Interviewer: The target is an Ig-like C2-type domain of human Contactin-1, with this sequence: PTRIILAPINADITVGENATMQCAASFDPALDLTFVWSFNGYVIDFNKENIHYQRNFMLDSNGELLIRNAQLKHAGRYTCTAQTIVDNSSASADLVVR

The starting minibinder is: SNYEKAIKQAVKIIDQLMDRLREFMEKGELTAHILSVFTELYGWLLARYEGIADDEEYKRKAKEFGDLIEEYAKLVAEKEAAEN

Folding the sequences together gives this model.
């Protein structure tokens, strides 16, 4: 089963700074694992929202969300969902921007 | 500072990973797959936080994590030997 191993951690930053959200999971090695990031319940489309949001896929079991040059509108709840064709698991963290 | 924030973030990540690994150890969930996941995460951590490698708190935590992974690896090996 897919299980979150590293959940994102709440962050508190100043406008214009960068923040990162980390997520990692264990999963059935016979399956493909993907990470989906959501902001306040809406899936982030990295093809459209690439000025501030970037993904880092360094490892099969790790997903990192980079929030660059964060503005007040980026404050909120970020949810990582680690998923395979069979199941998924999720974890959330809050970003405060001051 | 960004340097200090990175240290705090890395330490929190390490603490979370170590707690998780200890949970697997306590439950007796000892598998090569879990070992491989944590080994990959350890490598990722060292690369991701290379910029703070000289910080004493980070160095101590990273060493503790590496040592715990080695301990887990020994348990996996012992379990596999006993099953064969």
């Amino acid at each position: 089963p897919t299980r979150i191993i590293l959940a994102p951690i709440n962050a508190d930053i100043t406008v214009g700074e960068n923040a990162t959200m980390q997520c990692a999971a264990s999963f059935d090695p016979a399956l493909d694992l993907t990470f989906v990031w959501s902001f306040n319940g809406y899936v982030i489309d990295f093809n459209k929202e690439n000025i501030h949001y970037q993904r880092n896929f360094m490892l099969d079991s790790n997903g990192e969300l980079l929030i660059r040059n964060a503005q007040l509108k980026h404050a909120g709840r970020y949810t990582c969902t680690a998923q395979t064709i069979v199941d998924n698991s999720s974890a959330s963290a809050d970003l405060v921007v001051r | 500072s960004n340097y200090e924030k990175a240290i705090k973030q890395a330490v929190k990540i390490i603490d979370q990973l170590m707690d998780r690994l200890r949970e697997f150890m306590e439950k007796g969930e000892l598998t090569a797959h879990i070992l491989s996941v944590f080994t990959e995460l350890y490598g990722w951590l060292l690369a991701r936080y290379e910029g703070i490698a000289d910080d004493e708190e980070y160095k101590r935590k990273a060493k503790e994590f590496g040592d715990l992974i080695e301990e887990y690896a020994k348990l996996v090996a012992e379990k596999e030997a006993a099953e064969n």

Designer: All structures and binding outcomes here are computed, not measured.

Interviewer: Does Leu41Pro/Trp44His give this binder better affinity than the starting design has?

Designer: No, far poorer predicted affinity. On the binder's second helix, Leu41 rests against target Ile5, Ala24 and Asn62, and Trp44 against target Gln22, Met58 and Leu59. After the changes, no reliable binding arrangement emerges. Proline probably disrupts the helix and histidine offers less surface, but their effects can't be separated.

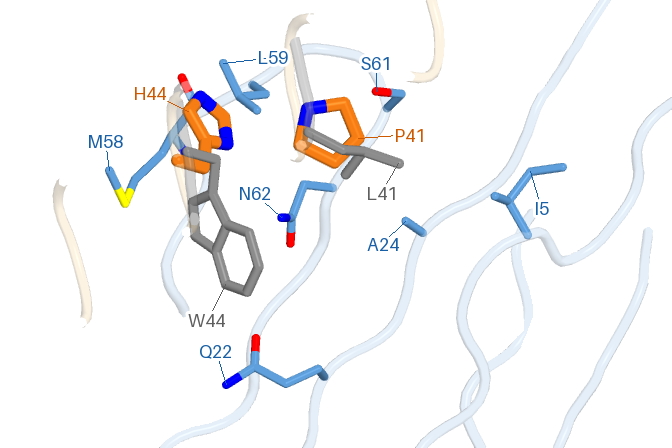
Leu41Pro/Trp44His laid onto the starting pose, with old side chains gray, new ones orange and target residues, including Ile5, Gln22 and Met58, blue. Each close-up shows one of several predicted models, with close polar atoms joined by dashes; only those that persist from model to model count as bonds in the text.

Interviewer: Would Lys12Gln/Glu40Lys be a step backward?

Designer: No, a predicted step forward, and this design becomes the current lead. Binder position 12 still touches target Ile9, and position 40 target Leu59, while binder Leu17 shifts from target Leu6 to Ile5. The redistributed charge may suit the target, though these similar contacts don't explain the gain.

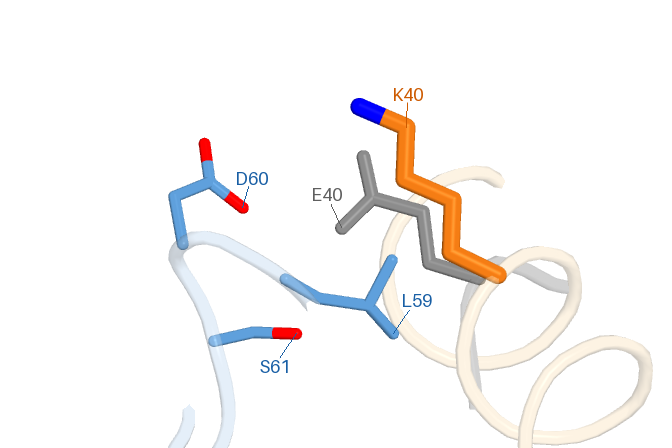
Glu40Lys beside target Leu59, Asp60 and Ser61.

Interviewer: Is it a worse binder after Trp44Arg than the current lead is?

Designer: Yes, it is predicted to bind far worse. The lead's Trp44 lies against target Leu6, Gln22 and Met58, and with arginine the binder has no convincing placement. A flexible, charged side chain seems a poor substitute for that broad aromatic ring.

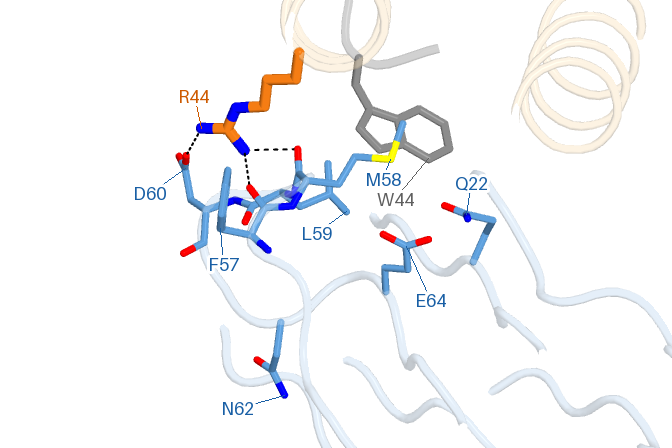
Trp44Arg with target Gln22, Met58 and Leu59.

Interviewer: Does Leu17Lys improve affinity over the current lead?

Designer: No, computed affinity is far poorer. Leu17, on the binder's first helix, touches target Ile5, whereas the lysine design finds no dependable fit. Burying a charge against that hydrophobic side chain is probably costly.

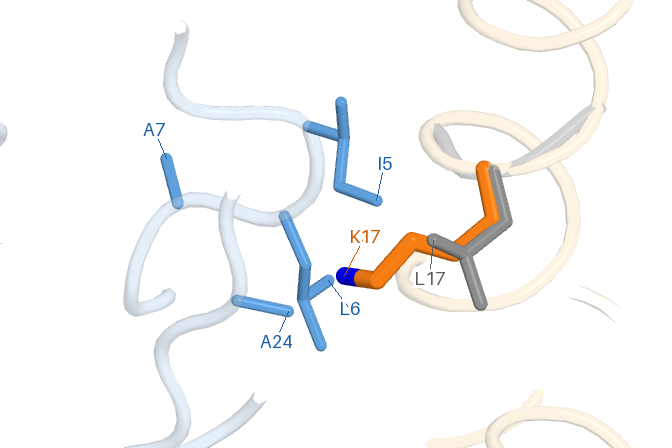
Leu17Lys laid onto the lead's pose, near target Ile5, Leu6 and Ala7.

Interviewer: Would Lys5Glu/His33Ile set the binder back?

Designer: No, the prediction is more like standing still, so the lead stays. Binder Lys5 and His33 give up hydrogen bonds to the backbone of target Asp12 and Phe27, respectively, though Ile33 still meets target Pro29. Other contacts come and go, so either those bonds matter little or the rearrangement compensates.

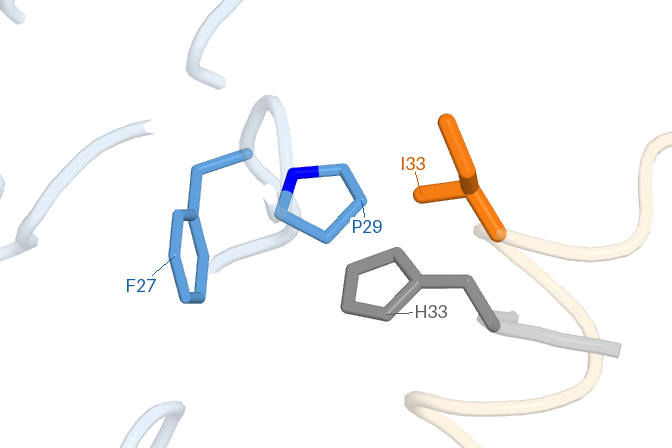
His33Ile beside target Phe27 and Pro29.

Interviewer: Does it bind worse than the current lead after Arg20Ala?

Designer: No, it is predicted to bind better and becomes the current lead. Alanine loses arginine's hydrogen bond to the backbone of target Ile4 but stays against target Ile5, and binder Glu23 now reaches target Arg3. Removing a long, positive side chain near Arg3 may be worth more than that bond.

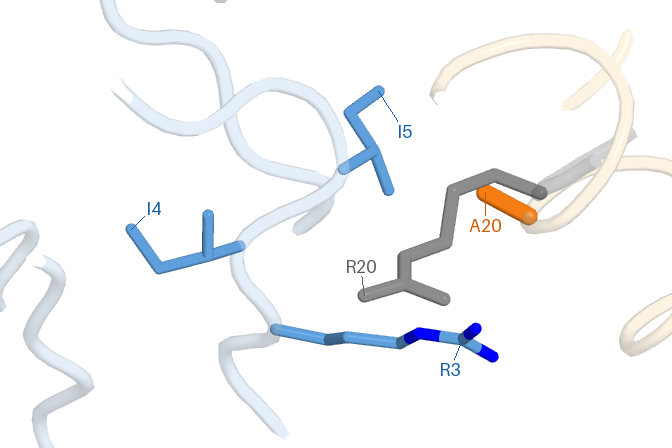
Arg20Ala with target Arg3, Ile4 and Ile5.

Interviewer: Does Ala20Asn/Val37Ile give better affinity than that?

Designer: Yes, better predicted affinity, and both changes carry forward into the current lead. Binder Asn20 adds hydrogen bonds to target Arg3 and the backbone of target Ile5. Where binder Val37 touches only target Ser61, the larger isoleucine also reaches Ser26 and Phe27. Either change could account for the gain.

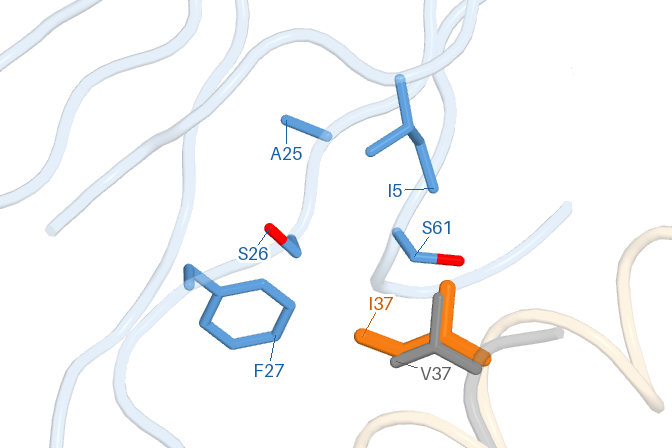
Val37Ile among target Ser26, Phe27 and Ser61.

Interviewer: Would Gln12Trp/Gln16Trp be a step backward?

Designer: Yes, modelled binding worsens greatly. The lead's Gln12 touches target Ile9, while its Gln16 lies over target Leu6 and Ala7 and hydrogen-bonds to the latter's backbone. With two tryptophans, no trustworthy complex emerges. The rings may be too bulky here, but neither can be blamed alone.

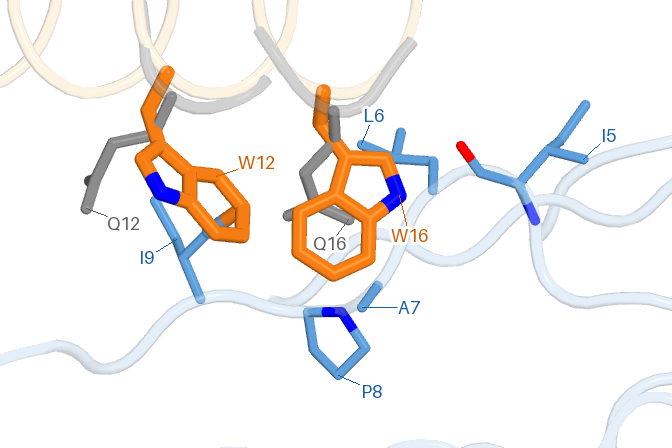
Gln12Trp/Gln16Trp near target Leu6, Ala7 and Ile9.

Interviewer: Is it a worse binder after Asn20Asp?

Designer: Yes, far worse than the current lead in the prediction. Aspartate still touches target Ile5 and forms a salt bridge with target Arg3, but loses the hydrogen bond to Ile5's backbone. Unlike asparagine, its side chain has no hydrogen to donate, and partly burying its charge probably costs more than the salt bridge returns.

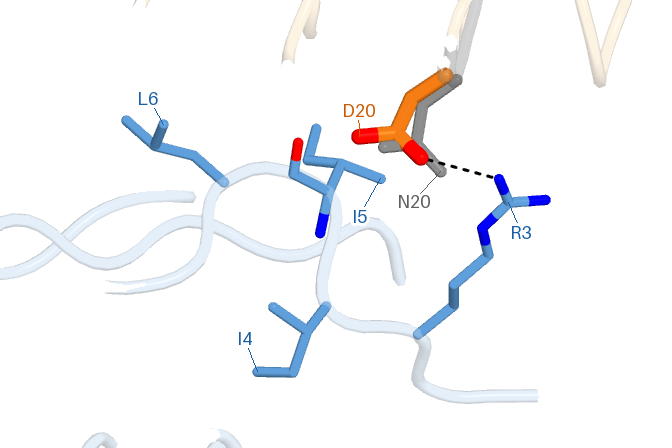
Asn20Asp beside target Arg3, Ile4, Ile5 and Leu6.

Interviewer: Does Glu23Tyr/His33Leu give better affinity than the current lead has?

Designer: No, much poorer predicted affinity. Binder Tyr23 touches target Arg3 without glutamate's salt bridge. Binder Leu33 keeps target Pro29 but loses both packing and a backbone hydrogen bond with target Phe27, which also slips away from binder Ile37. The earlier tolerance of isoleucine at 33 casts suspicion on tyrosine, without isolating it.

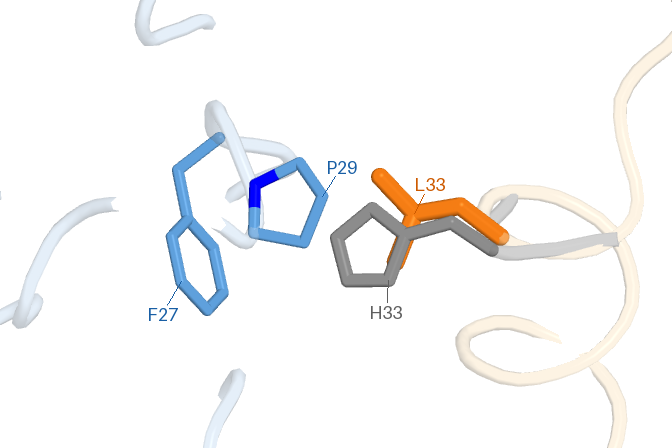
His33Leu with target Phe27 and Pro29.

Interviewer: Would Asn20Ala/Glu26Ala be a step backward?

Designer: No, predicted binding roughly holds, and the lead is unchanged. Binder Ala20 stays against target Ile5 without asparagine's hydrogen bonds, while binder position 26 has no lasting target contact either way. That suggests those bonds are dispensable and Val37Ile supplies much of the earlier gain, although Glu26Ala clouds the comparison.

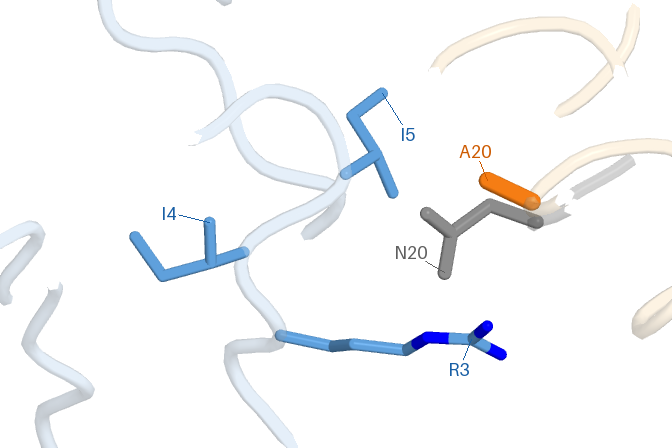
Asn20Ala near target Arg3, Ile4 and Ile5.

Interviewer: Does Ile13Trp/Ile37Thr leave it a worse binder than the current lead?

Designer: Yes, it is expected to bind far worse. At binder position 13, tryptophan extends the contact from target Leu6 to Ile9 and Gln22. Binder Thr37, however, only grazes target Ile5, Ala25 and Ser61, losing isoleucine's hold on Ser26 and Phe27. Lost packing, crowding by tryptophan or both could be responsible.

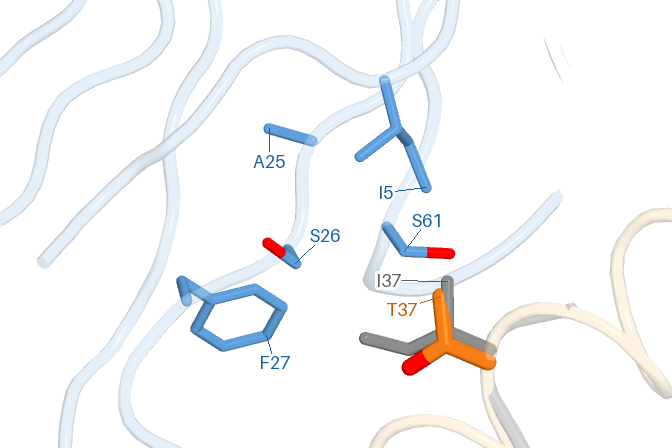
Ile37Thr among target Ala25, Ser26, Phe27 and Ser61.

Interviewer: Does Leu17Met/Phe38Tyr improve on the current lead's affinity?

Designer: No, computed affinity is poorer. Binder position 17 switches from target Ile5 to Leu6, position 38 stays on Ile5, and binder Ile37 loses target Phe27. A new salt bridge between binder Lys40 and target Asp60 apparently doesn't compensate. Methionine's shape or tyrosine's hydroxyl may disturb the hydrophobic fit.

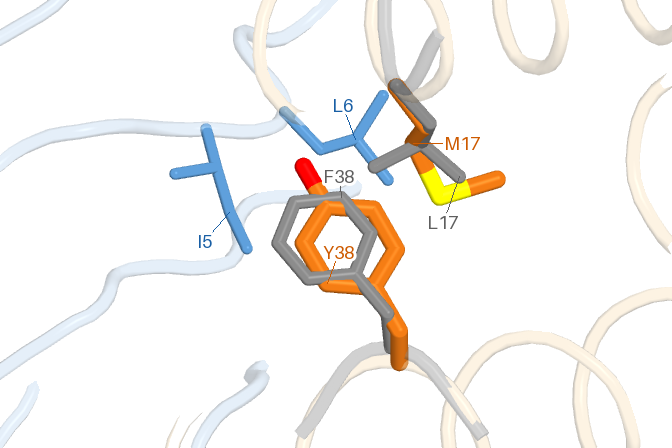
Leu17Met/Phe38Tyr beside target Ile5 and Leu6.

Interviewer: Would Asn20Tyr/Lys40Phe be a step backward?

Designer: Yes, predicted binding worsens sharply. Binder Tyr20 still touches target Ile5 but trades asparagine's hydrogen bonds for one to target Ile4's backbone, and binder Phe40 keeps target Leu59. Binder Glu29 gains a salt bridge with target Arg3, while binder Glu23 and Ile37 lose their packing against target Arg3 and Phe27, respectively. Either ring may be nudging the binder out of place.

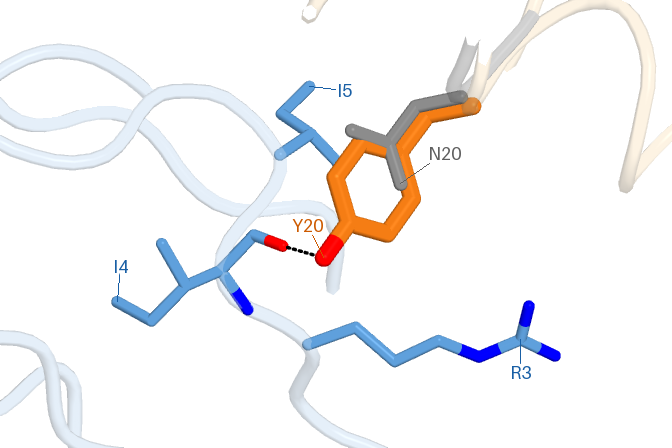
Asn20Tyr with target Arg3, Ile4 and Ile5.

Interviewer: Is it a worse binder after Glu23Gln?

Designer: No, it is predicted to bind about the same, so the current lead keeps glutamate. Glutamine still lies against target Arg3, with a hydrogen bond replacing the salt bridge, and binder Arg48 gains a hydrogen bond to target Thr20. A neutral polar partner for Arg3 seems sufficient.

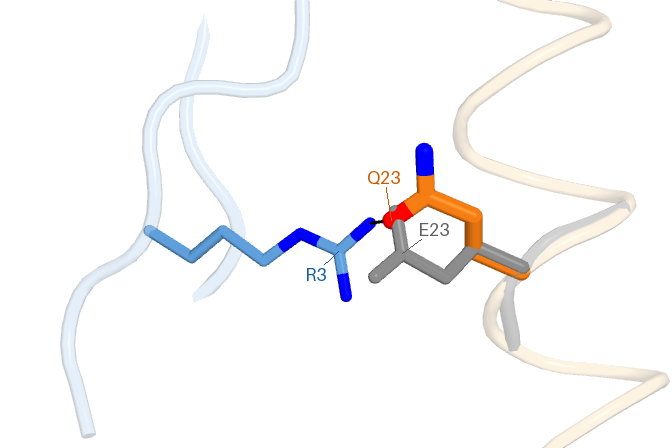
Glu23Gln beside target Arg3.

Interviewer: Does Gln16Tyr/Phe38Tyr give better affinity than the current lead has?

Designer: No, far poorer modelled affinity. Binder Tyr16 touches target Ile5 as well as Leu6 and Ala7, but loses glutamine's hydrogen bond to Ala7's backbone. Binder Tyr38 remains against target Ile5. The missing bond is a plausible cause, though the added hydroxyl at 38 may contribute.

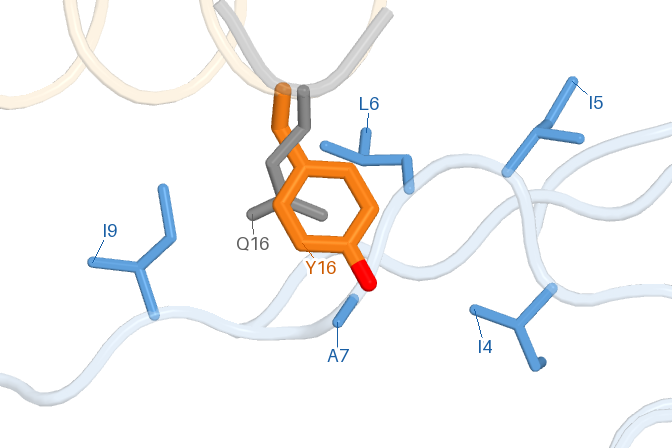
Gln16Tyr near target Ile5, Leu6 and Ala7.

Interviewer: Which design is best overall?

Designer: The one carrying Lys12Gln/Arg20Asn/Val37Ile/Glu40Lys, which is predicted to bind far better than the start: SNYEKAIKQAVQIIDQLMDNLREFMEKGELTAHILSIFTKLYGWLLARYEGIADDEEYKRKAKEFGDLIEEYAKLVAEKEAAEN

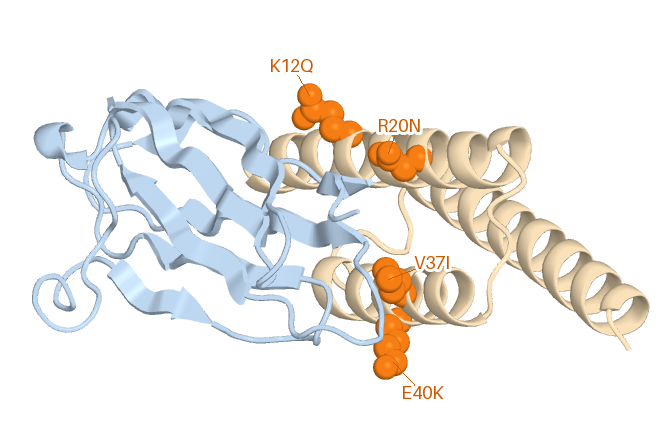
The final complex, with the target pale blue, the binder pale orange and side chains that differ from the start as orange spheres.

Interviewer: What does this target want from a binder?

Designer: The predictions favor a hydrophobic center around target Ile5 and Leu6, supplied by binder Ile13, Leu17, Phe24, Phe38 and Trp44, with Leu41 alongside. The evidence is clearest for Leu17 and Trp44, where a positively charged replacement at either is very costly. Isoleucine appears to suit binder position 37, reaching target Ser26, Phe27 and Ser61.

Around that center, they favor binder Gln16 bonding to target Ala7's backbone, a small neutral residue such as asparagine or alanine at binder position 20, and glutamate or glutamine at 23 facing target Arg3. Binder Gln12 and Lys40 are supported only as a pair.

They argue against charge at binder position 20, even when it makes a salt bridge. Less certainly, because those changes come in pairs, they also disfavor proline in the second helix, threonine at 37, tyrosine at 38, and new aromatic bulk along the first helix.